# Designing a minibinder against ribosomal protein uL23

A surface rich in lysine and arginine poses a double problem: each side chain ends in a positive charge but reaches it through a greasy stalk. A binder can pair with the tip, pack against the stalk, or hydrogen-bond to the backbone beneath. Here that surface belongs to large ribosomal subunit protein uL23 from *Syntrophus aciditrophicus*, and the binder has 94 residues and four helices.

Target sequence: MTELHQIVKRMLVTEKSTLEKDEKNKYYFEVDRRANKIEIRKAVERLLKVTVDDVHVINIKGKKKRTGRIIGKRRDWKKAVVTLAQGNTIDIYHGV

Starting binder: SLAELALRVLELMMSDDDDDWDEFVEVLRELVEEIEEDEDDRYLDRLFDEMLDDYEEREIEADSQEDYYRIQEEIYERYRRRLERWLEERERRQ

All structures and binding outcomes below come from computation, not experiment. Each step mutates the binder and compares it with the running best, initially the starting design. Residues are the binder's unless assigned to the target.

## Step 1: D45R/Q65H

It seems that D45R/Q65H is highly unfavorable to predicted binding. In helix 3, D45 forms a salt bridge with target R66; in helix 4, Q65 lies against target I58 and hydrogen-bonds to the backbone of target N59. The variant cannot be placed reliably on the target. Repulsion between arginines is a plausible cause, but the histidine may contribute. Neither mutation is kept.

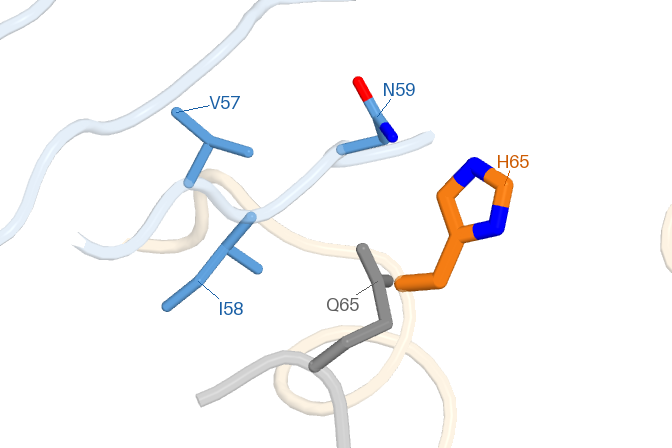
Q65H near target V57, I58 and N59, overlaid on the earlier design's pose, with the old side chain gray, the new one orange and target residues blue. Here and below, any dashes link polar atoms that lie close in one sampled model; only those that persist from model to model count as bonds in the text.

## Step 2: V32E/Y55F

Upon V32E/Y55F, the modelled complex forms more readily. In helix 2, V32 only grazes target R66, whereas glutamate pairs with its charge and rests against target R69. In helix 3, F55 retains tyrosine's packing on target K63 without the hydroxyl. Either mutation could supply the gain, and the pair becomes the running best.

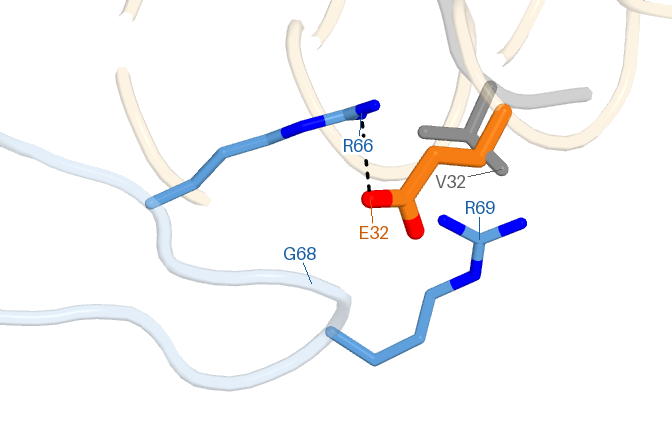
V32E with target R66, G68 and R69.

## Step 3: L52Y

L52Y appears neutral for predicted binding. This helix 3 leucine lies against target K63 and K65. Tyrosine also reaches target K64 and R74, but D17 loses a backbone hydrogen bond to target K64. The broader contact brings no net benefit, and leucine stays.

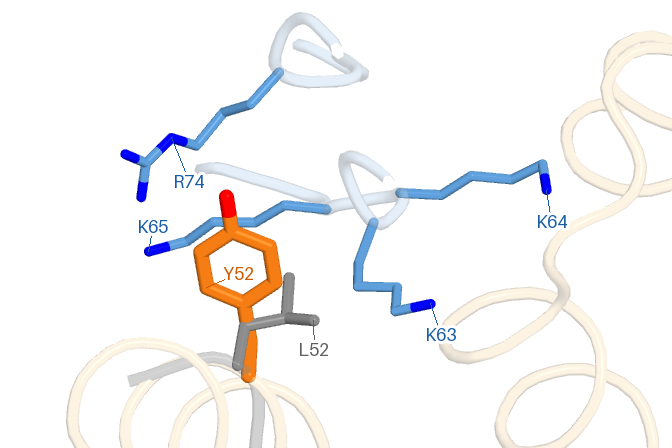
L52Y with target K63, K64, K65 and R74.

## Step 4: D41E/E56H

Carrying D41E/E56H, the modelled complex appears about as stable as the running best. Both helix 3 positions surrender salt bridges: E41 no longer holds target R66, and H56 merely brushes target R74. These bridges seem dispensable, perhaps because exposed charges are well served by water. The pair is not adopted.

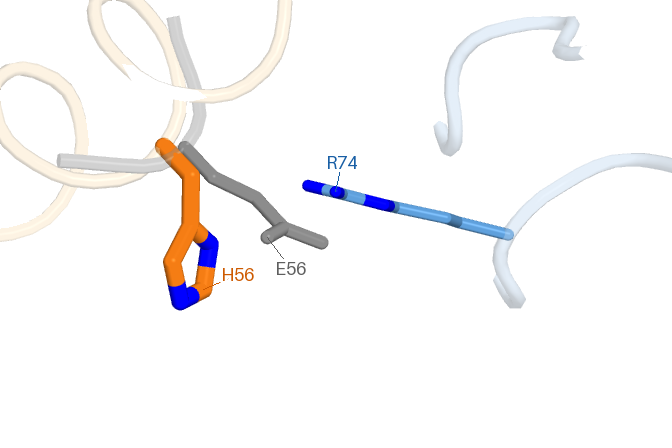
E56H with target R74.

## Step 5: A62Y/D63I

A62Y/D63I seems unfavorable to predicted binding. In the loop after helix 3, Y62 adds packing on target I58 and I60, while I63 forfeits aspartate's hydrogen bond to target Y28 and makes only glancing contacts. Nearby, binder I60 loses its backbone hydrogen bond to target K79. The added bulk may unsettle these polar contacts, and both mutations are dropped.

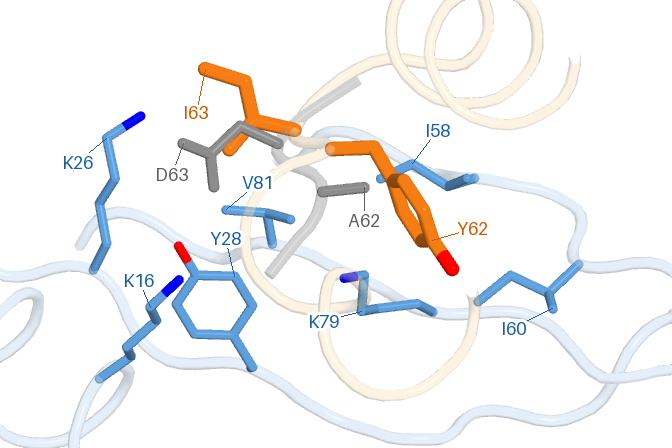
A62Y/D63I with target K16, K26, Y28, I58, I60, K79 and V81.

## Step 6: W21F/E61F

Upon W21F/E61F, the complex is predicted to form more readily. In helix 2, F21 covers target K64, I71 and G72 as tryptophan does. At the end of helix 3, F61 extends glutamate's contact with target K16 to target S17, E20 and Y28. Elsewhere, S15 gains a backbone hydrogen bond to target K64, while the D41 salt bridge and E59's packing on target I60 disappear. Burial of the new ring may explain the gain, though neither mutation is tested alone. Both enter the running best.

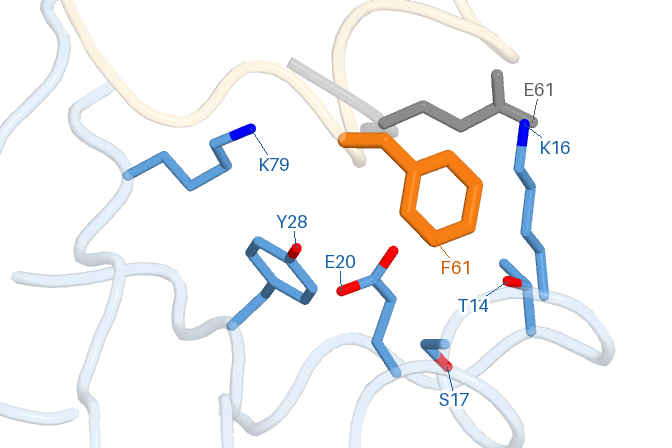
E61F with target T14, K16, S17, E20, Y28 and K79.

## Step 7: S15E/F61M

S15E/F61M appears to compromise predicted binding. E15, in the loop after helix 1, preserves the backbone hydrogen bond to target K64, and M61 touches the same residues as phenylalanine. However, M13 loses its backbone-to-backbone bond with target K64. A disturbed loop or a less snug methionine could be responsible, and neither is kept.

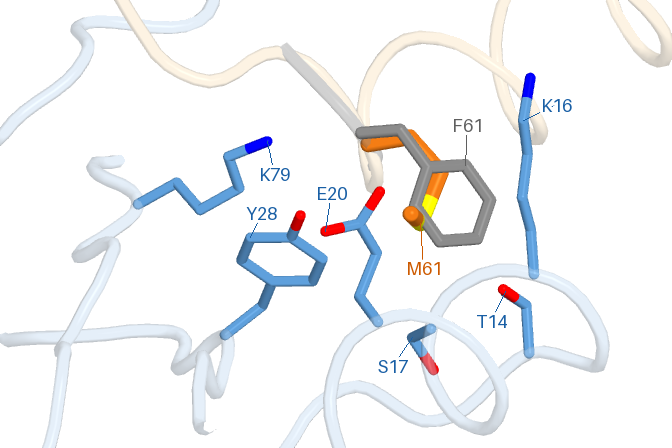
F61M with target T14, K16, S17, E20, Y28 and K79.

## Step 8: E56L

Carrying E56L, the modelled complex appears as stable as the running best. Leucine trades the salt bridge with target R74 for packing against it, and D18 loses a bridge to target K73. As in step 4, position 56 seems not to need a charge. Glutamate remains.

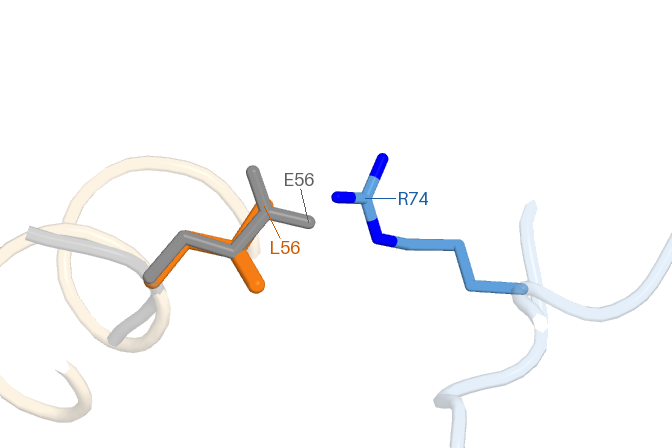
E56L with target R74.

## Step 9: S15Q/F21Y

It seems that S15Q/F21Y is unfavorable to predicted binding. Q15 keeps its backbone bond to target K64, and Y21 adds a hydrogen bond to the backbone of target I71. Yet M13 again lets go of target K64. Both replacements of S15 share this loss, suggesting that the small serine suits the loop, although each comes with another mutation. The pair is discarded.

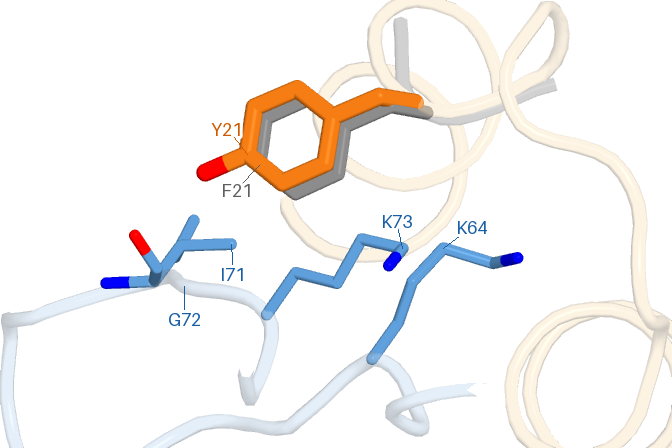
F21Y with target K64, I71, G72 and K73.

## Step 10: Q72D

Upon Q72D, the modelled complex forms far less readily. In helix 4, a hydrogen bond to target K63 becomes a salt bridge, which looks attractive in isolation. But M13 loses its bond to target K64, and F61 pulls away from target S17 and Y28. The new charge may be costly to bury or may shift the binder's seating. Glutamine stays.

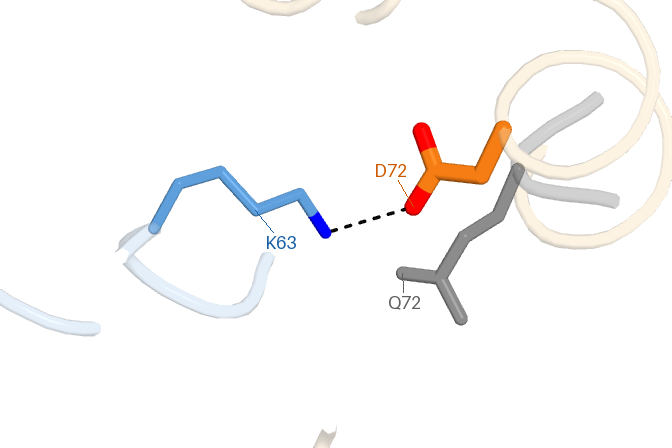
Q72D with target K63.

## Step 11: L52I

L52I appears neutral for predicted binding. Isoleucine packs on target K63 and K65 as leucine does, and D53 gains a salt bridge with target K65. Together with L52Y, this suggests that the lysine stalks accept several hydrophobic shapes. The running best is unchanged.

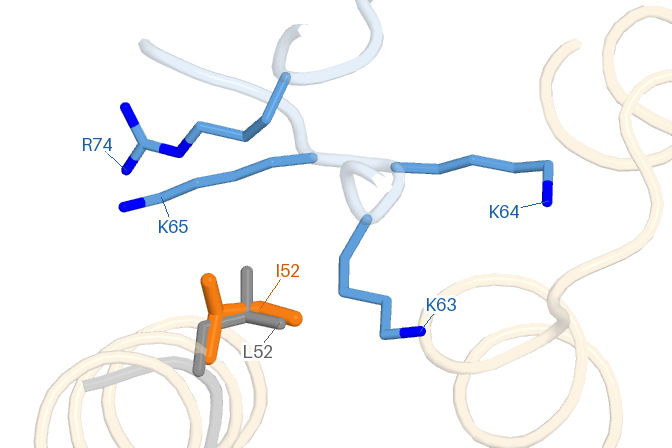
L52I with target K63, K64, K65 and R74.

## Step 12: F21Q/F61M

Carrying F21Q/F61M, the modelled complex appears less stable than the running best. Q21 still touches target K64 but leaves target I71 and G72, while M61 keeps its neighbors. Lost nonpolar cover at 21 is a likely cost, although methionine at 61 has now appeared in two weaker predictions. Both phenylalanines stay.

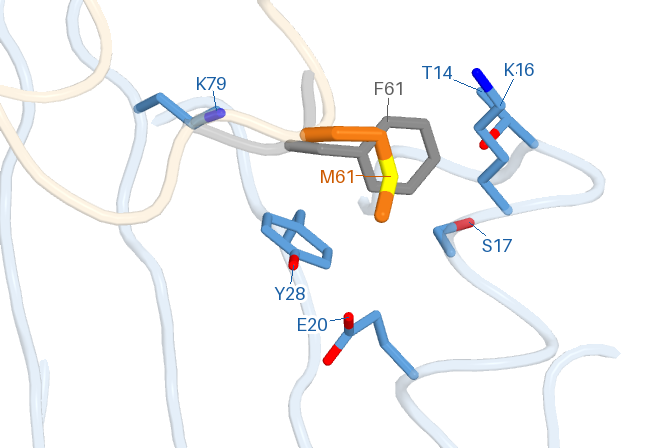
F61M with target T14, K16, S17, E20, Y28 and K79.

## Step 13: E59I

It seems that E59I is favorable to predicted binding. This helix 3 position keeps its backbone hydrogen bond to target K79 and now packs on target I60, while M14 gains a backbone bond to target K63. Glutamate can also touch target I60, so the benefit probably comes from giving that hydrophobic residue a nonpolar partner. E59I joins the running best.

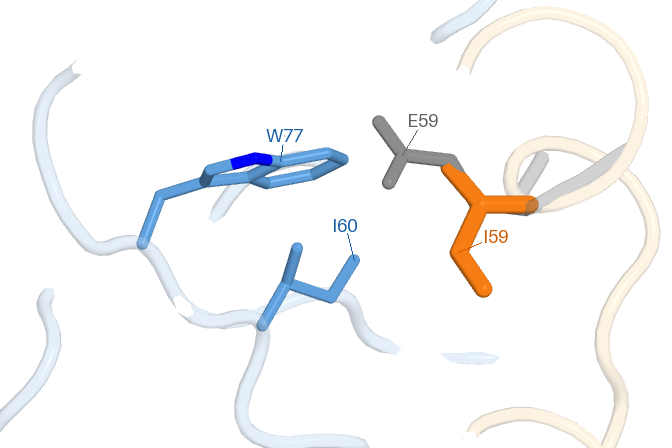
E59I with target I60 and W77.

## Step 14: E32Q/Q72N

Upon E32Q/Q72N, the modelled complex forms about as readily. Q32 gives up the salt bridge with target R66, which therefore seems inessential. N72 preserves the hydrogen bond to target K63, though Y68 loses one to the backbone of target K61. Since asparagine is about the size of aspartate, the penalty in step 10 probably reflects charge more than length. The pair is not retained.

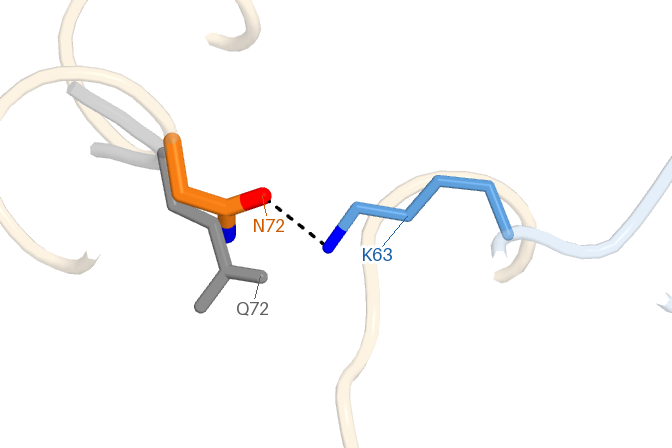
Q72N with target K63.

## Step 15: S64Y/Y68W

S64Y/Y68W appears to compromise predicted binding severely. In the loop before helix 4, Y64 gains contact with target H56. Within the helix, W68 still packs against the target but loses tyrosine's hydrogen bonds to target K63 and the backbone of target K61. M13 also releases target K64. The missing hydroxyl is a plausible cause, as is crowding by either larger residue. Both mutations are dropped.

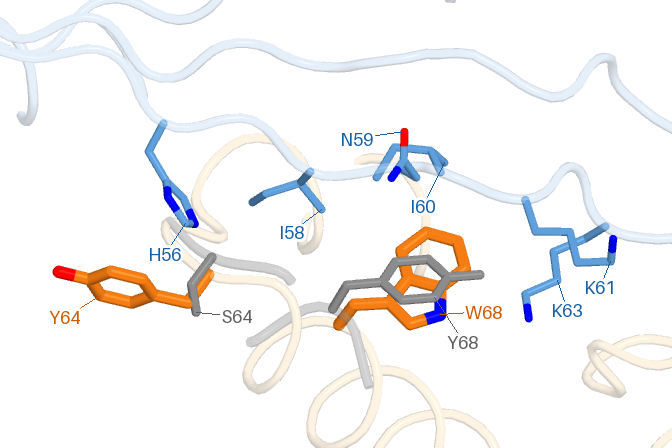
S64Y/Y68W with target H56, I58, N59, I60, K61 and K63.

## Step 16: D20R/I59T

Carrying D20R/I59T, the modelled complex appears less stable than the running best. In the loop before helix 2, R20 replaces a salt bridge to target K64 with a like charge that scarcely reaches it. The smaller, polar T59 keeps the backbone bond to target K79 but leaves target I60. Either loss could matter, and neither mutation is kept.

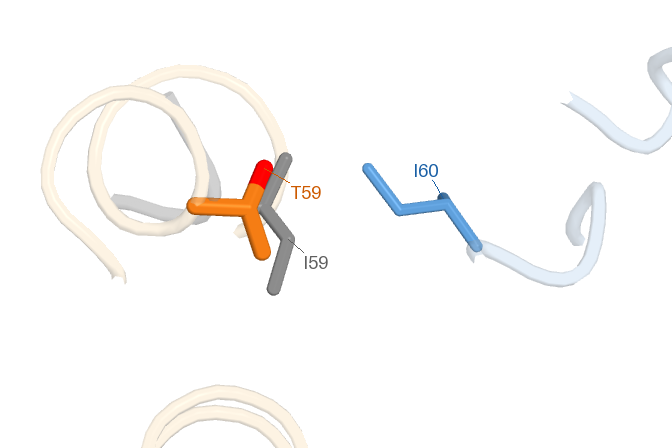
I59T with target I60.

## Step 17: E32D/F61Y

E32D/F61Y seems inconsequential for predicted binding. The shorter D32 still pairs with target R66. Y61 stays against target T14 and exchanges packing on target K16 and S17 for a hydrogen bond to the latter. Either ring appears acceptable here, and the running best stands.

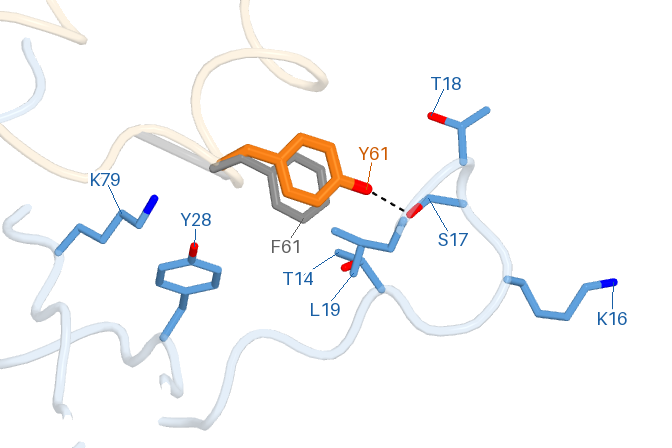
F61Y with target T14, K16, S17, T18, L19, Y28 and K79.

## The resulting design

The best design comes from step 13 and carries W21F/V32E/Y55F/E59I/E61F. Its interface is modelled with confidence, and its predicted binding is far better than that of the starting design.

Final binder: SLAELALRVLELMMSDDDDDFDEFVEVLRELEEEIEEDEDDRYLDRLFDEMLDDFEERIIFADSQEDYYRIQEEIYERYRRRLERWLEERERRQ

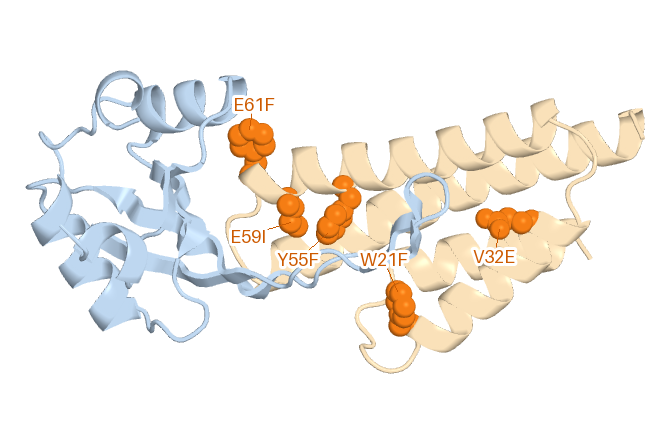
The final complex, with the target pale blue, the binder pale orange and side chains that differ from the start shown as orange spheres.

## What this target asks of a binder

The predictions favor an interface anchored by backbone hydrogen bonds: from the end of helix 1 and its following loop to target K63 and K64, and from positions 59, 60 and 62 to target K79. Every variant that loses the bond between M13 and target K64 is predicted to bind more weakly, and serine is the safest choice at nearby position 15.

Around these anchors, the models favor phenylalanine at 21 over target I71 and G72, isoleucine at 59 against target I60, and an aromatic ring at 61 near target T14 and S17. They also favor retaining the hydrogen bonds of D63, Q65 and Y68, with a neutral amide at 72 facing target K63. Positions 32, 41, 52 and 56 are more forgiving.

Acids at 20 and 45 suit target K64 and R66, and arginine at either is best avoided, as is added bulk across 62–64 and 68, although this evidence comes from paired mutations. Aspartate at 72 is strongly disfavored on its own: even on this basic surface, a new salt bridge can accompany a much weaker predicted complex.